# Mutating a minibinder against SufE

The target is SufE, an Fe-S metabolism protein from the Bacteroidota/Chlorobiota group. Its site combines a helical surface of acidic and hydrophobic side chains with neighbouring loops.

Target sequence: MKPIEDIAAPFQMMEPDMRLELLLEYTEKLPPLPERYAEMRDAGMAMVHECQSPVFLMPEVEQNGDTAGEKTVHVHADVPESAPTARAFTAILHEAFDGATPAQVRQAPDDLLDRLGLSGLLGMQRTQGLAAIYRRLRNEVARQSTAGESTAGQETARSSDGTAEA

Starting binder, 71 residues: PSPAEVLAMIARFRATMREWDAHLAENPELAAIPNDEDADPNAPGPVGRLNRIRRRFRQHVRALKPILLNQ

The predicted pose of the binder on its target:
Amino acid sequence: MKPIEDIAAPFQMMEPDMRLELLLEYTEKLPPLPERYAEMRDAGMAMVHECQSPVFLMPEVEQNGDTAGEKTVHVHADVPESAPTARAFTAILHEAFDGATPAQVRQAPDDLLDRLGLSGLLGMQRTQGLAAIYRRLRNEVARQSTAGESTAGQETARSSDGTAEA
Amino acid sequence: PSPAEVLAMIARFRATMREWDAHLAENPELAAIPNDEDADPNAPGPVGRLNRIRRRFRQHVRALKPILLNQ
């Protein structure tokens, strides 16, 4: 987990053409999807449908004990190498939030794409698609952490509504 | 472009970046030369090679931008 400011600073210091190089470096940083999720991905579950590219996103809030703030976010994702922009942005989210607490994810800035200097470079529809990946991650973390009673690795909340918000 | 074409474009871009990095590692004094579109690709020695690497970099960026940024 790395503060968003530390991720954004190199992008802000670069000329736009060099930002593409840094963005493509991030495609290499997305860890492989754990094998236990492969069947779910292949069945088309947990996809970010707002993206034109296939983005599998499975955030997990792990319960590490009974105390507040002990919960740990794991970002499990898969994006084809042929979808480099979505893959790179997903890898940025992984670097920012894998190992973070749900509170850190909630407190993250809404304007992440602006801070990365990508909003001025991306077209409107690409911007909206990437924003959907970010929104889906934050919403699912919030949902799991609100429901969060010793159900590490489970998606289903027992005591709250399992319906995802739009 | 097809998924295979996108991957090939990315591979060429990354190969050019590796070539750029390697050339600067062998010739550290070249790091001070600005990346100028008007640089002479036929300049002698290591400077000419840097100018040609940077020209290929610009060509790759032109090809990749619409795919990465304008969709």

All structures and outcomes here are computed rather than measured, with each effect judged by comparing predicted interfaces. Every round mutates the running best, which is initially the starting binder.

1. What happens if the binder's first helix takes two mutations, isoleucine 10 to leucine and arginine 14 to histidine? Ile10 rests against the target's Leu24 and Pro84, while Arg14 forms a salt bridge with its Glu28. The variant ranks about the same and is set aside. Leu10 keeps only Pro84, His14 hydrogen-bonds to target Thr27 and Glu28, and binder Arg18 takes up the salt bridge, so gains may offset losses.

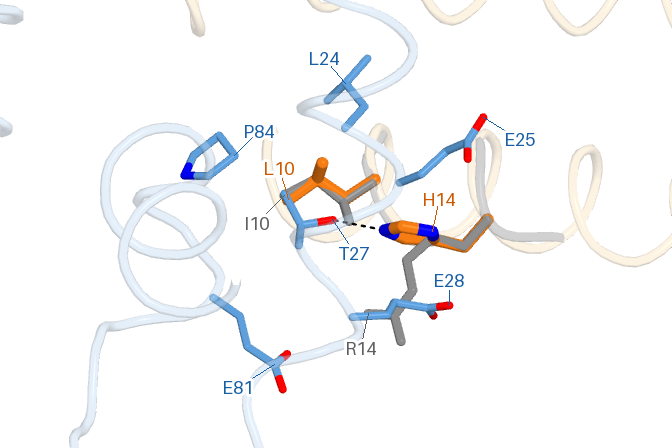
Isoleucine 10 to leucine and arginine 14 to histidine near target Thr27, Glu28 and Pro84, with the old binder laid onto the new pose, old side chains gray, new ones orange and target residues blue. Dashes in these pictures mark polar contacts in a single prediction; the text goes by what most predictions agree on, which may be fewer bonds.

2. How does the binder's far end respond to changing leucine 69 to methionine and glutamine 71 to lysine? Leu69 sits among the target's Leu20, Leu121 and Leu122 and shares a backbone hydrogen bond with Gly123; Gln71 hydrogen-bonds to target Arg126. Predicted binding is weaker. No reliable pose emerges, and neither mutation can be blamed alone.

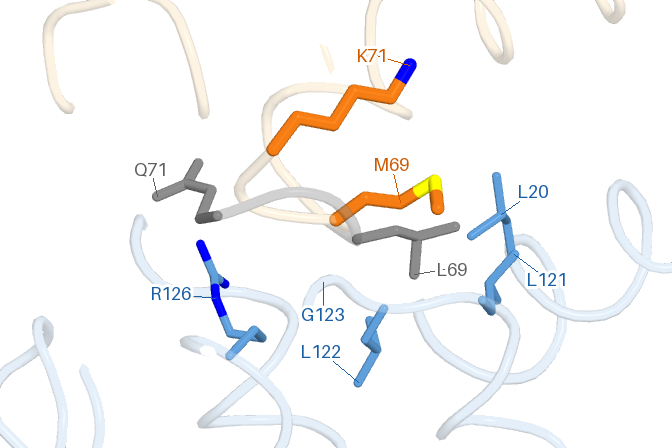
Leucine 69 to methionine and glutamine 71 to lysine, with target Leu20, Leu121, Leu122 and Arg126.

3. Does it matter if we change proline 41 to aspartate, in a binder loop with no stable target contact? The ranking is essentially unchanged, and proline stays. Asp41 finds no steady partner either, which probably explains the indifference.

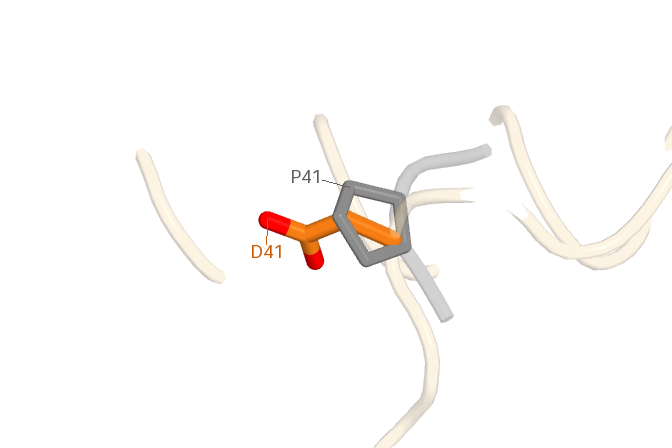
Proline 41 to aspartate, with no target residue close enough to draw.

4. What about arginine 14 to tyrosine, which puts an aromatic ring in place of the charge paired with target Glu28? This variant ranks lower. Its placement is uncertain, but tyrosine cannot form a salt bridge and may be poorly shaped to supply another polar contact here.

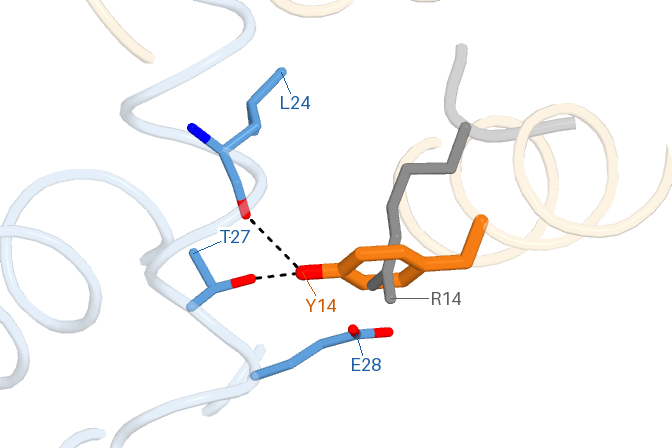
Arginine 14 to tyrosine beside target Leu24, Thr27 and Glu28.

5. Binder Asn70 only grazes the target's Leu121 and Gly123, so what follows from asparagine 70 to isoleucine? The mutation is predicted to impair binding. The complex cannot be modelled with confidence, and such faint original contacts do not explain the loss.

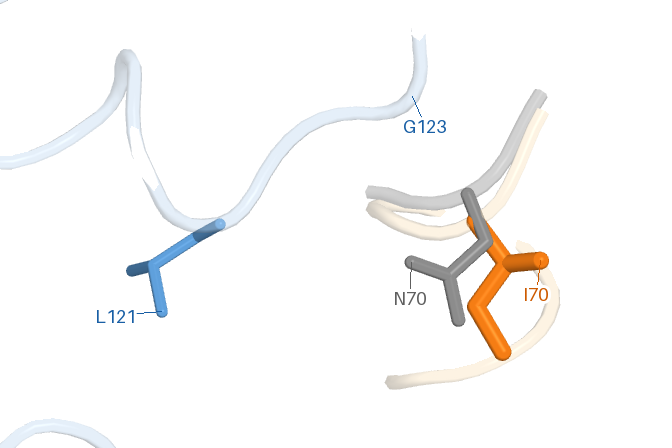
Asparagine 70 to isoleucine near target Leu121 and Gly123.

6. Suppose we combine proline 3 to leucine with leucine 69 to methionine? Pro3 touches target Ser82, and Leu69 lies in the target's leucine cluster. The pair ranks worse, with no dependable pose. Methionine 69 now appears in two weaker variants, which casts suspicion on it without isolating its effect.

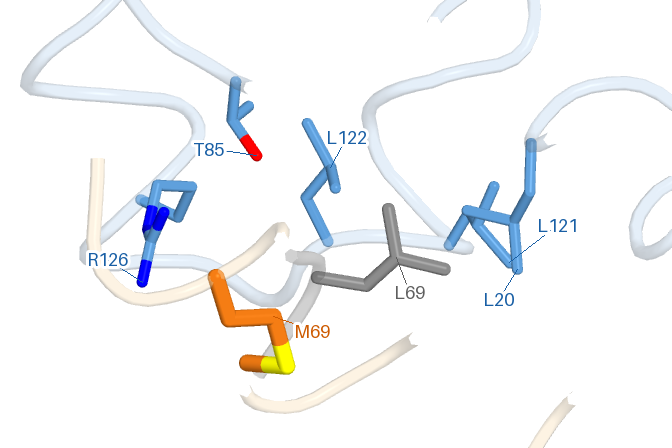
Leucine 69 to methionine among target Leu20, Leu121 and Leu122.

7. How does isoleucine 10 to tyrosine fare, where the binder meets target Leu24 and Pro84? The variant is predicted to bind more weakly. Its contacts are unresolved, though a large ring with a polar tip plausibly fits this hydrophobic spot badly.

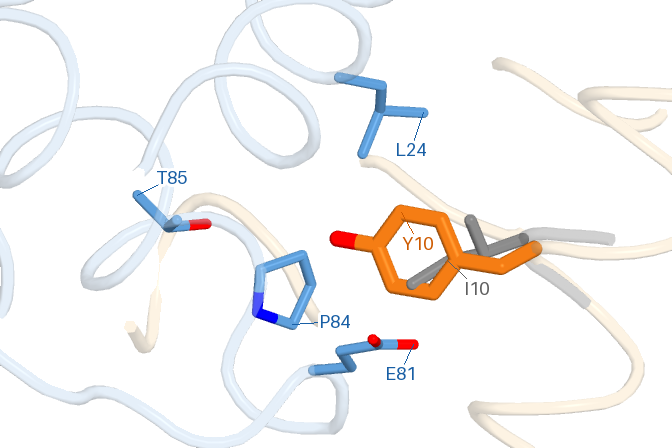
Isoleucine 10 to tyrosine, laid onto the earlier design's pose, with target Leu24, Glu81, Pro84 and Thr85.

8. What if the binder's partner for target Glu28 becomes small and polar, through arginine 14 to serine? Predicted binding weakens. There is no trustworthy pose to inspect, but serine is uncharged and probably too short to reach the glutamate.

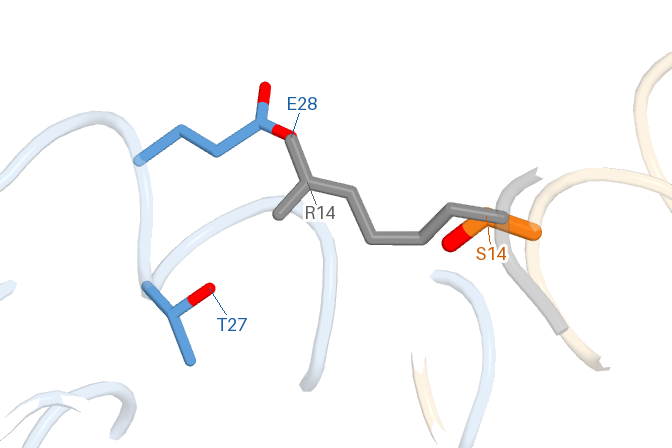
Arginine 14 to serine opposite target Thr27 and Glu28.

9. What comes of changing phenylalanine 13 to leucine together with phenylalanine 57 to tyrosine? Phe13 covers the target's Leu20, Glu21 and Leu24, while Phe57, on the third helix, meets its Asp17 and Met18. The design ranks lower and settles into no clear position. Lost ring surface at 13, the added hydroxyl at 57, or both could be responsible.

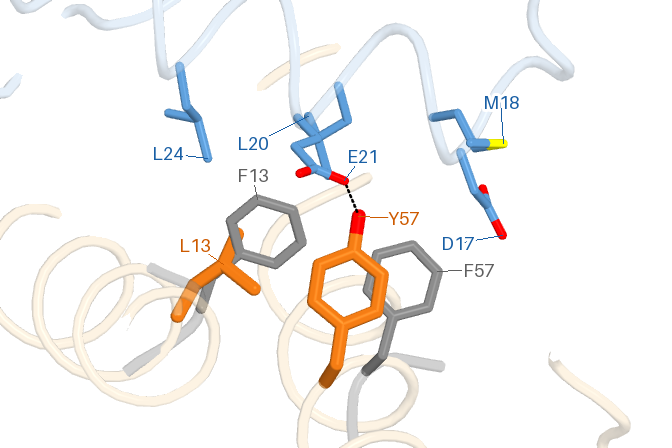
Phenylalanine 13 to leucine and phenylalanine 57 to tyrosine, with target Asp17, Met18, Leu20, Glu21 and Leu24.

10. Where does isoleucine 10 to leucine lead when paired with methionine 17 to lysine? Ile10 contacts target Leu24 and Pro84, and Met17 leans on target Glu21. Predicted binding is far stronger, and this becomes the running best. Leu10 touches Pro84, Lys17 lies against target Glu25, and binder Arg14 adds a hydrogen bond to target Thr27 and a salt bridge to Glu81. A positive charge likely suits this acidic surface, although this round alone cannot divide the credit.

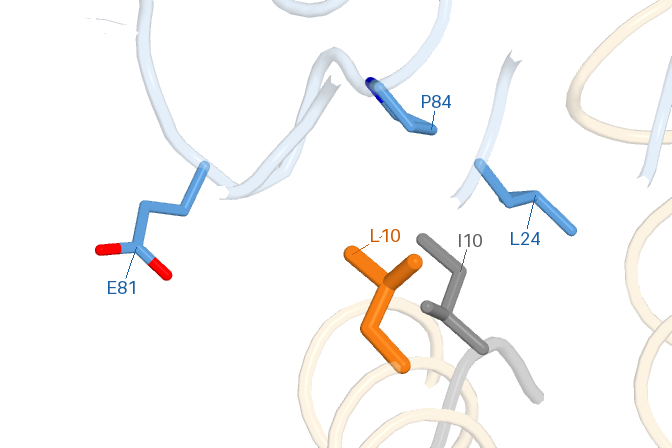
Isoleucine 10 to leucine near target Leu24, Glu81 and Pro84.

11. What does arginine 14 to histidine do now that Arg14 engages the target's Thr27, Glu28 and Glu81? The variant ranks higher and is carried forward. His14 gives up the salt bridges but hydrogen-bonds to Thr27 and Glu28, suggesting that polar fit matters more here than charge. This design differs from the round 1 variant only by Lys17, so the lysine accounts for the large predicted gap between them.

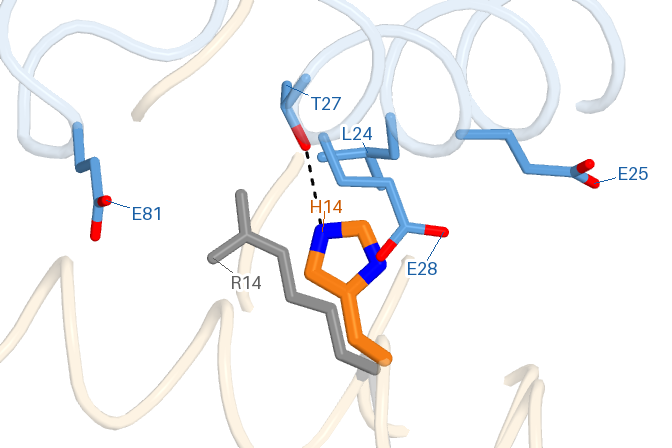
Arginine 14 to histidine with target Thr27, Glu28 and Glu81.

12. Does the position of a side-chain branch matter in leucine 69 to isoleucine? In the running best, Leu69 touches target Leu20 and Leu121. Predicted binding holds about level, so leucine remains. Ile69 keeps Leu20, loses Leu121 and makes a backbone hydrogen bond with target Gly123, perhaps an even trade.

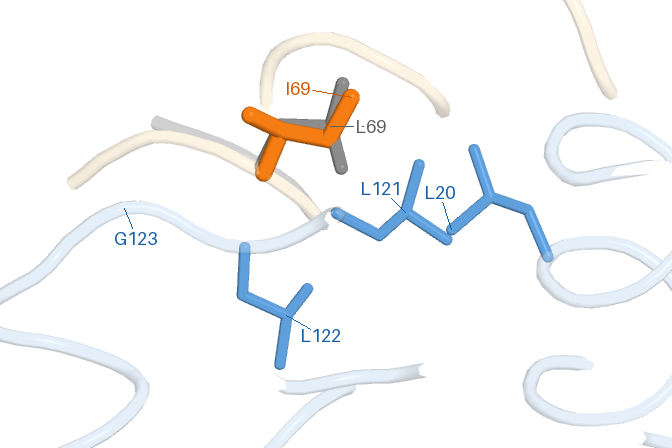
Leucine 69 to isoleucine among target Leu20, Leu121, Leu122 and Gly123.

13. What should we expect from leucine 7 to arginine plus histidine 14 to phenylalanine? Leu7 lies against the target's Glu81 and Ser82, and His14 bonds to its Thr27 and Glu28. Together the mutations are predicted to impair binding. Arg7 retains only Glu81, without a salt bridge, while Phe14 touches target Glu25 and Glu28 but cannot replace the hydrogen bonds. Either loss could contribute.

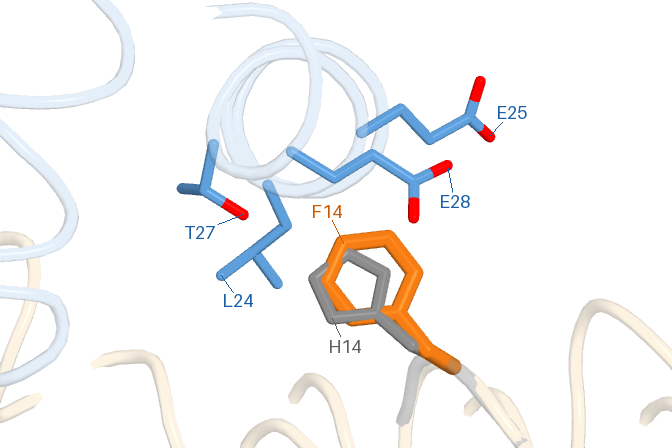
Histidine 14 to phenylalanine beside target Glu25, Thr27 and Glu28.

14. How do two positive side chains compare when we change lysine 65 to arginine? Lys65 forms a salt bridge with target Asp17 and rests on target Leu20. The designs rank about equally, and lysine is retained. Arg65 keeps just the Leu20 contact, hinting that this salt bridge contributes little.

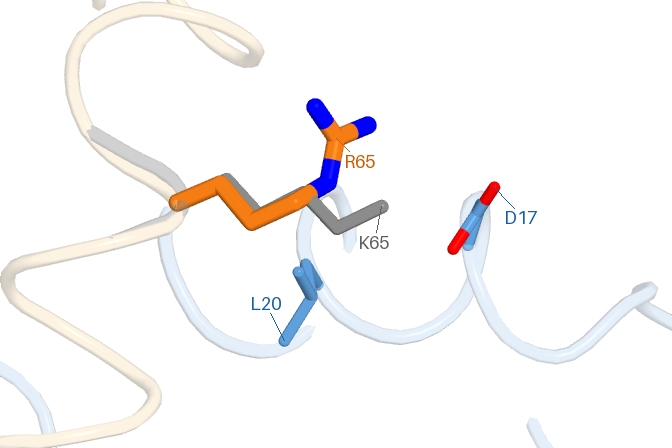
Lysine 65 to arginine with target Asp17 and Leu20.

15. What does leucine 10 to phenylalanine bring to the contact with target Pro84? The variant ranks far worse and cannot be placed reliably. Since tyrosine also fares poorly here while leucine and isoleucine are accommodated, ring bulk is a likelier problem than polarity.

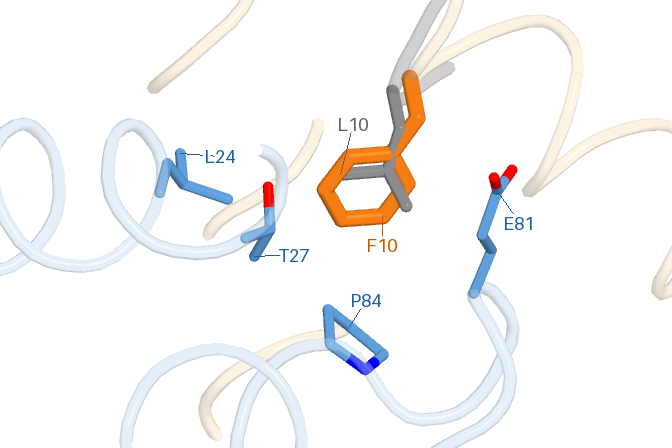
Leucine 10 to phenylalanine near target Leu24, Thr27, Glu81 and Pro84.

16. Binder Phe57 now rests on target Glu21, so what is the effect of phenylalanine 57 to valine? The variant is predicted to bind more tightly and becomes the running best. Val57 still touches Glu21, binder Phe13 regains contact with it, and binder Lys17 forms salt bridges with both Glu21 and Glu25. Removing the ring may give these charges room to pair.

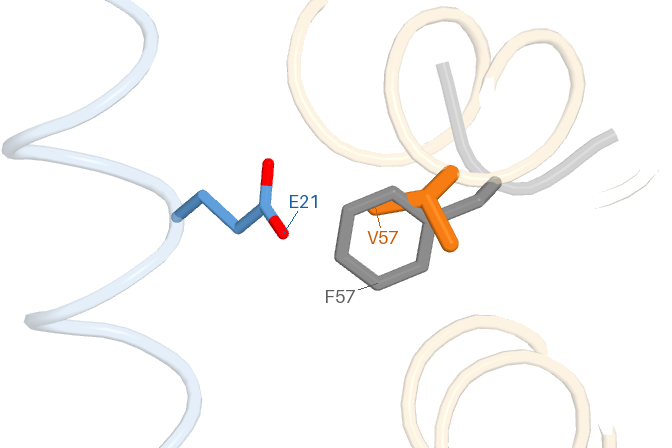
Phenylalanine 57 to valine beside target Glu21.

17. And tryptophan 20 to histidine, at a binder position that only brushes target Glu21? There is no appreciable change in rank, and tryptophan stays. His20 has no lasting contact with the target, consistent with a position on the margin of the interface.

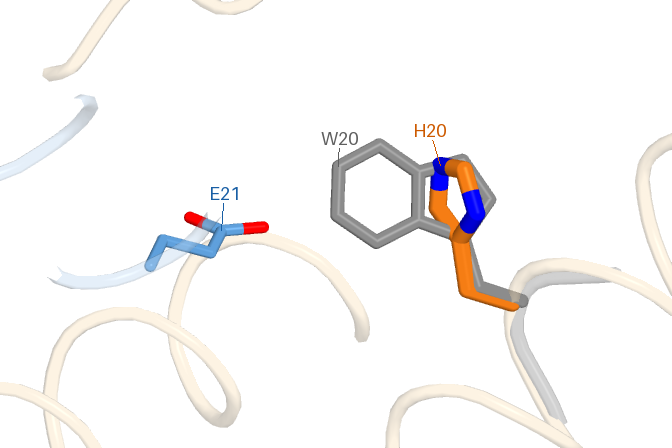
Tryptophan 20 to histidine near target Glu21.

18. What happens with valine 57 to tyrosine, which offers a hydrogen-bond donor where valine touches target Glu21? Predicted binding is much weaker. Tyr57 keeps that contact and hydrogen-bonds to target Glu25, but binder Lys17 loses its salt bridges and Phe13 loses Glu21. The new bond seems poor compensation for the charge pairing that a ring here disrupts.

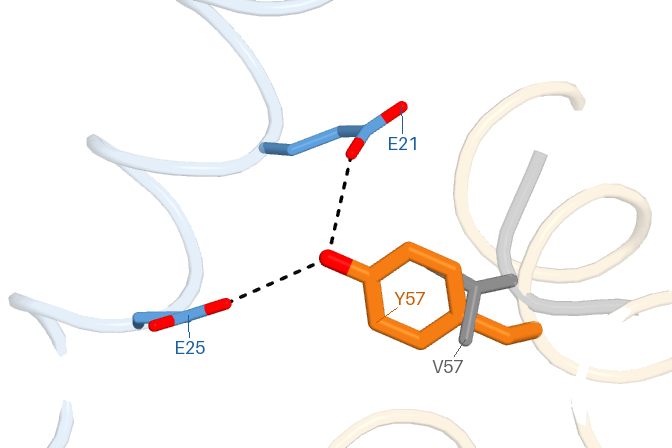
Valine 57 to tyrosine with target Glu21 and Glu25.

19. How does the binder respond to leucine 64 to tyrosine, where it meets target Leu24? It ranks far lower. Tyr64 keeps Leu24, reaches target Pro84 and hydrogen-bonds to Thr85, so its contacts do not explain the result. Crowding or the cost of burying a hydroxyl is possible.

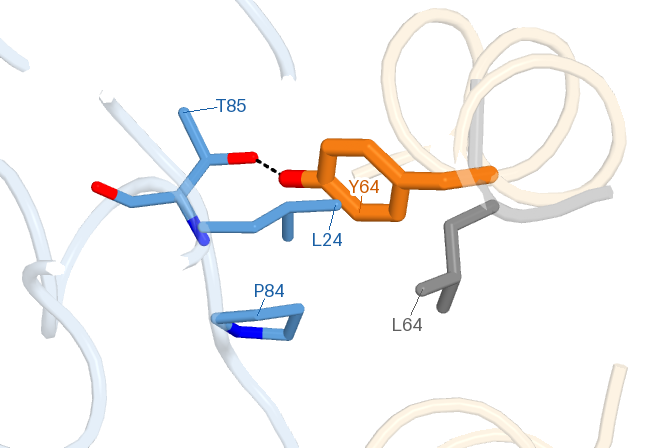
Leucine 64 to tyrosine among target Leu24, Pro84 and Thr85.

The best design overall comes from round 16. It carries isoleucine 10 to leucine, arginine 14 to histidine, methionine 17 to lysine and phenylalanine 57 to valine. It ranks far better than the start, and its interface is predicted with confidence.

Final sequence: PSPAEVLAMLARFHATKREWDAHLAENPELAAIPNDEDADPNAPGPVGRLNRIRRRVRQHVRALKPILLNQ

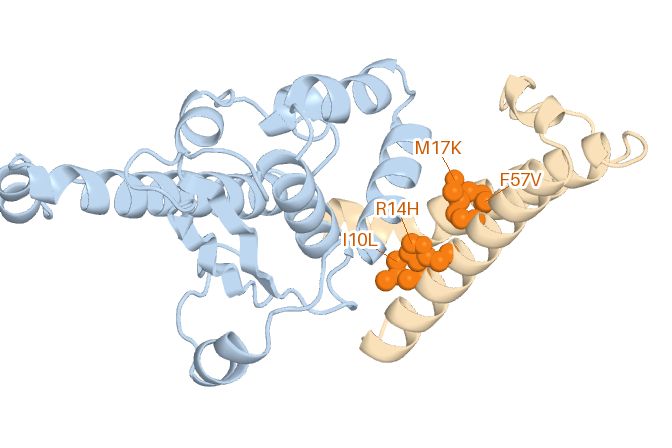
The whole final complex, with the target pale blue, the binder pale orange and side chains that differ from the start as orange spheres.

What, then, does this target want? Along its acidic helix, the predictions favor lysine at binder position 17 to pair with target Glu21 and Glu25, with a small residue such as valine nearby at 57. At binder position 14 they favor a polar side chain that reaches target Thr27 and Glu28, with histidine ahead of arginine in the presence of Lys17.

Hydrophobic contacts carry much of the remaining modelled interface. Binder Leu10 meets target Pro84, binder Phe13, Leu64 and Leu68 gather around target Leu24, and leucine or isoleucine at 69 faces the target's leucine cluster. The predictions argue against aromatic rings at binder positions 10 and 57, tyrosine at 64, and tyrosine or serine at 14. Where an extra hydrogen bond comes with a bulky ring, as at 57 and 64, they favor the smaller aliphatic side chain.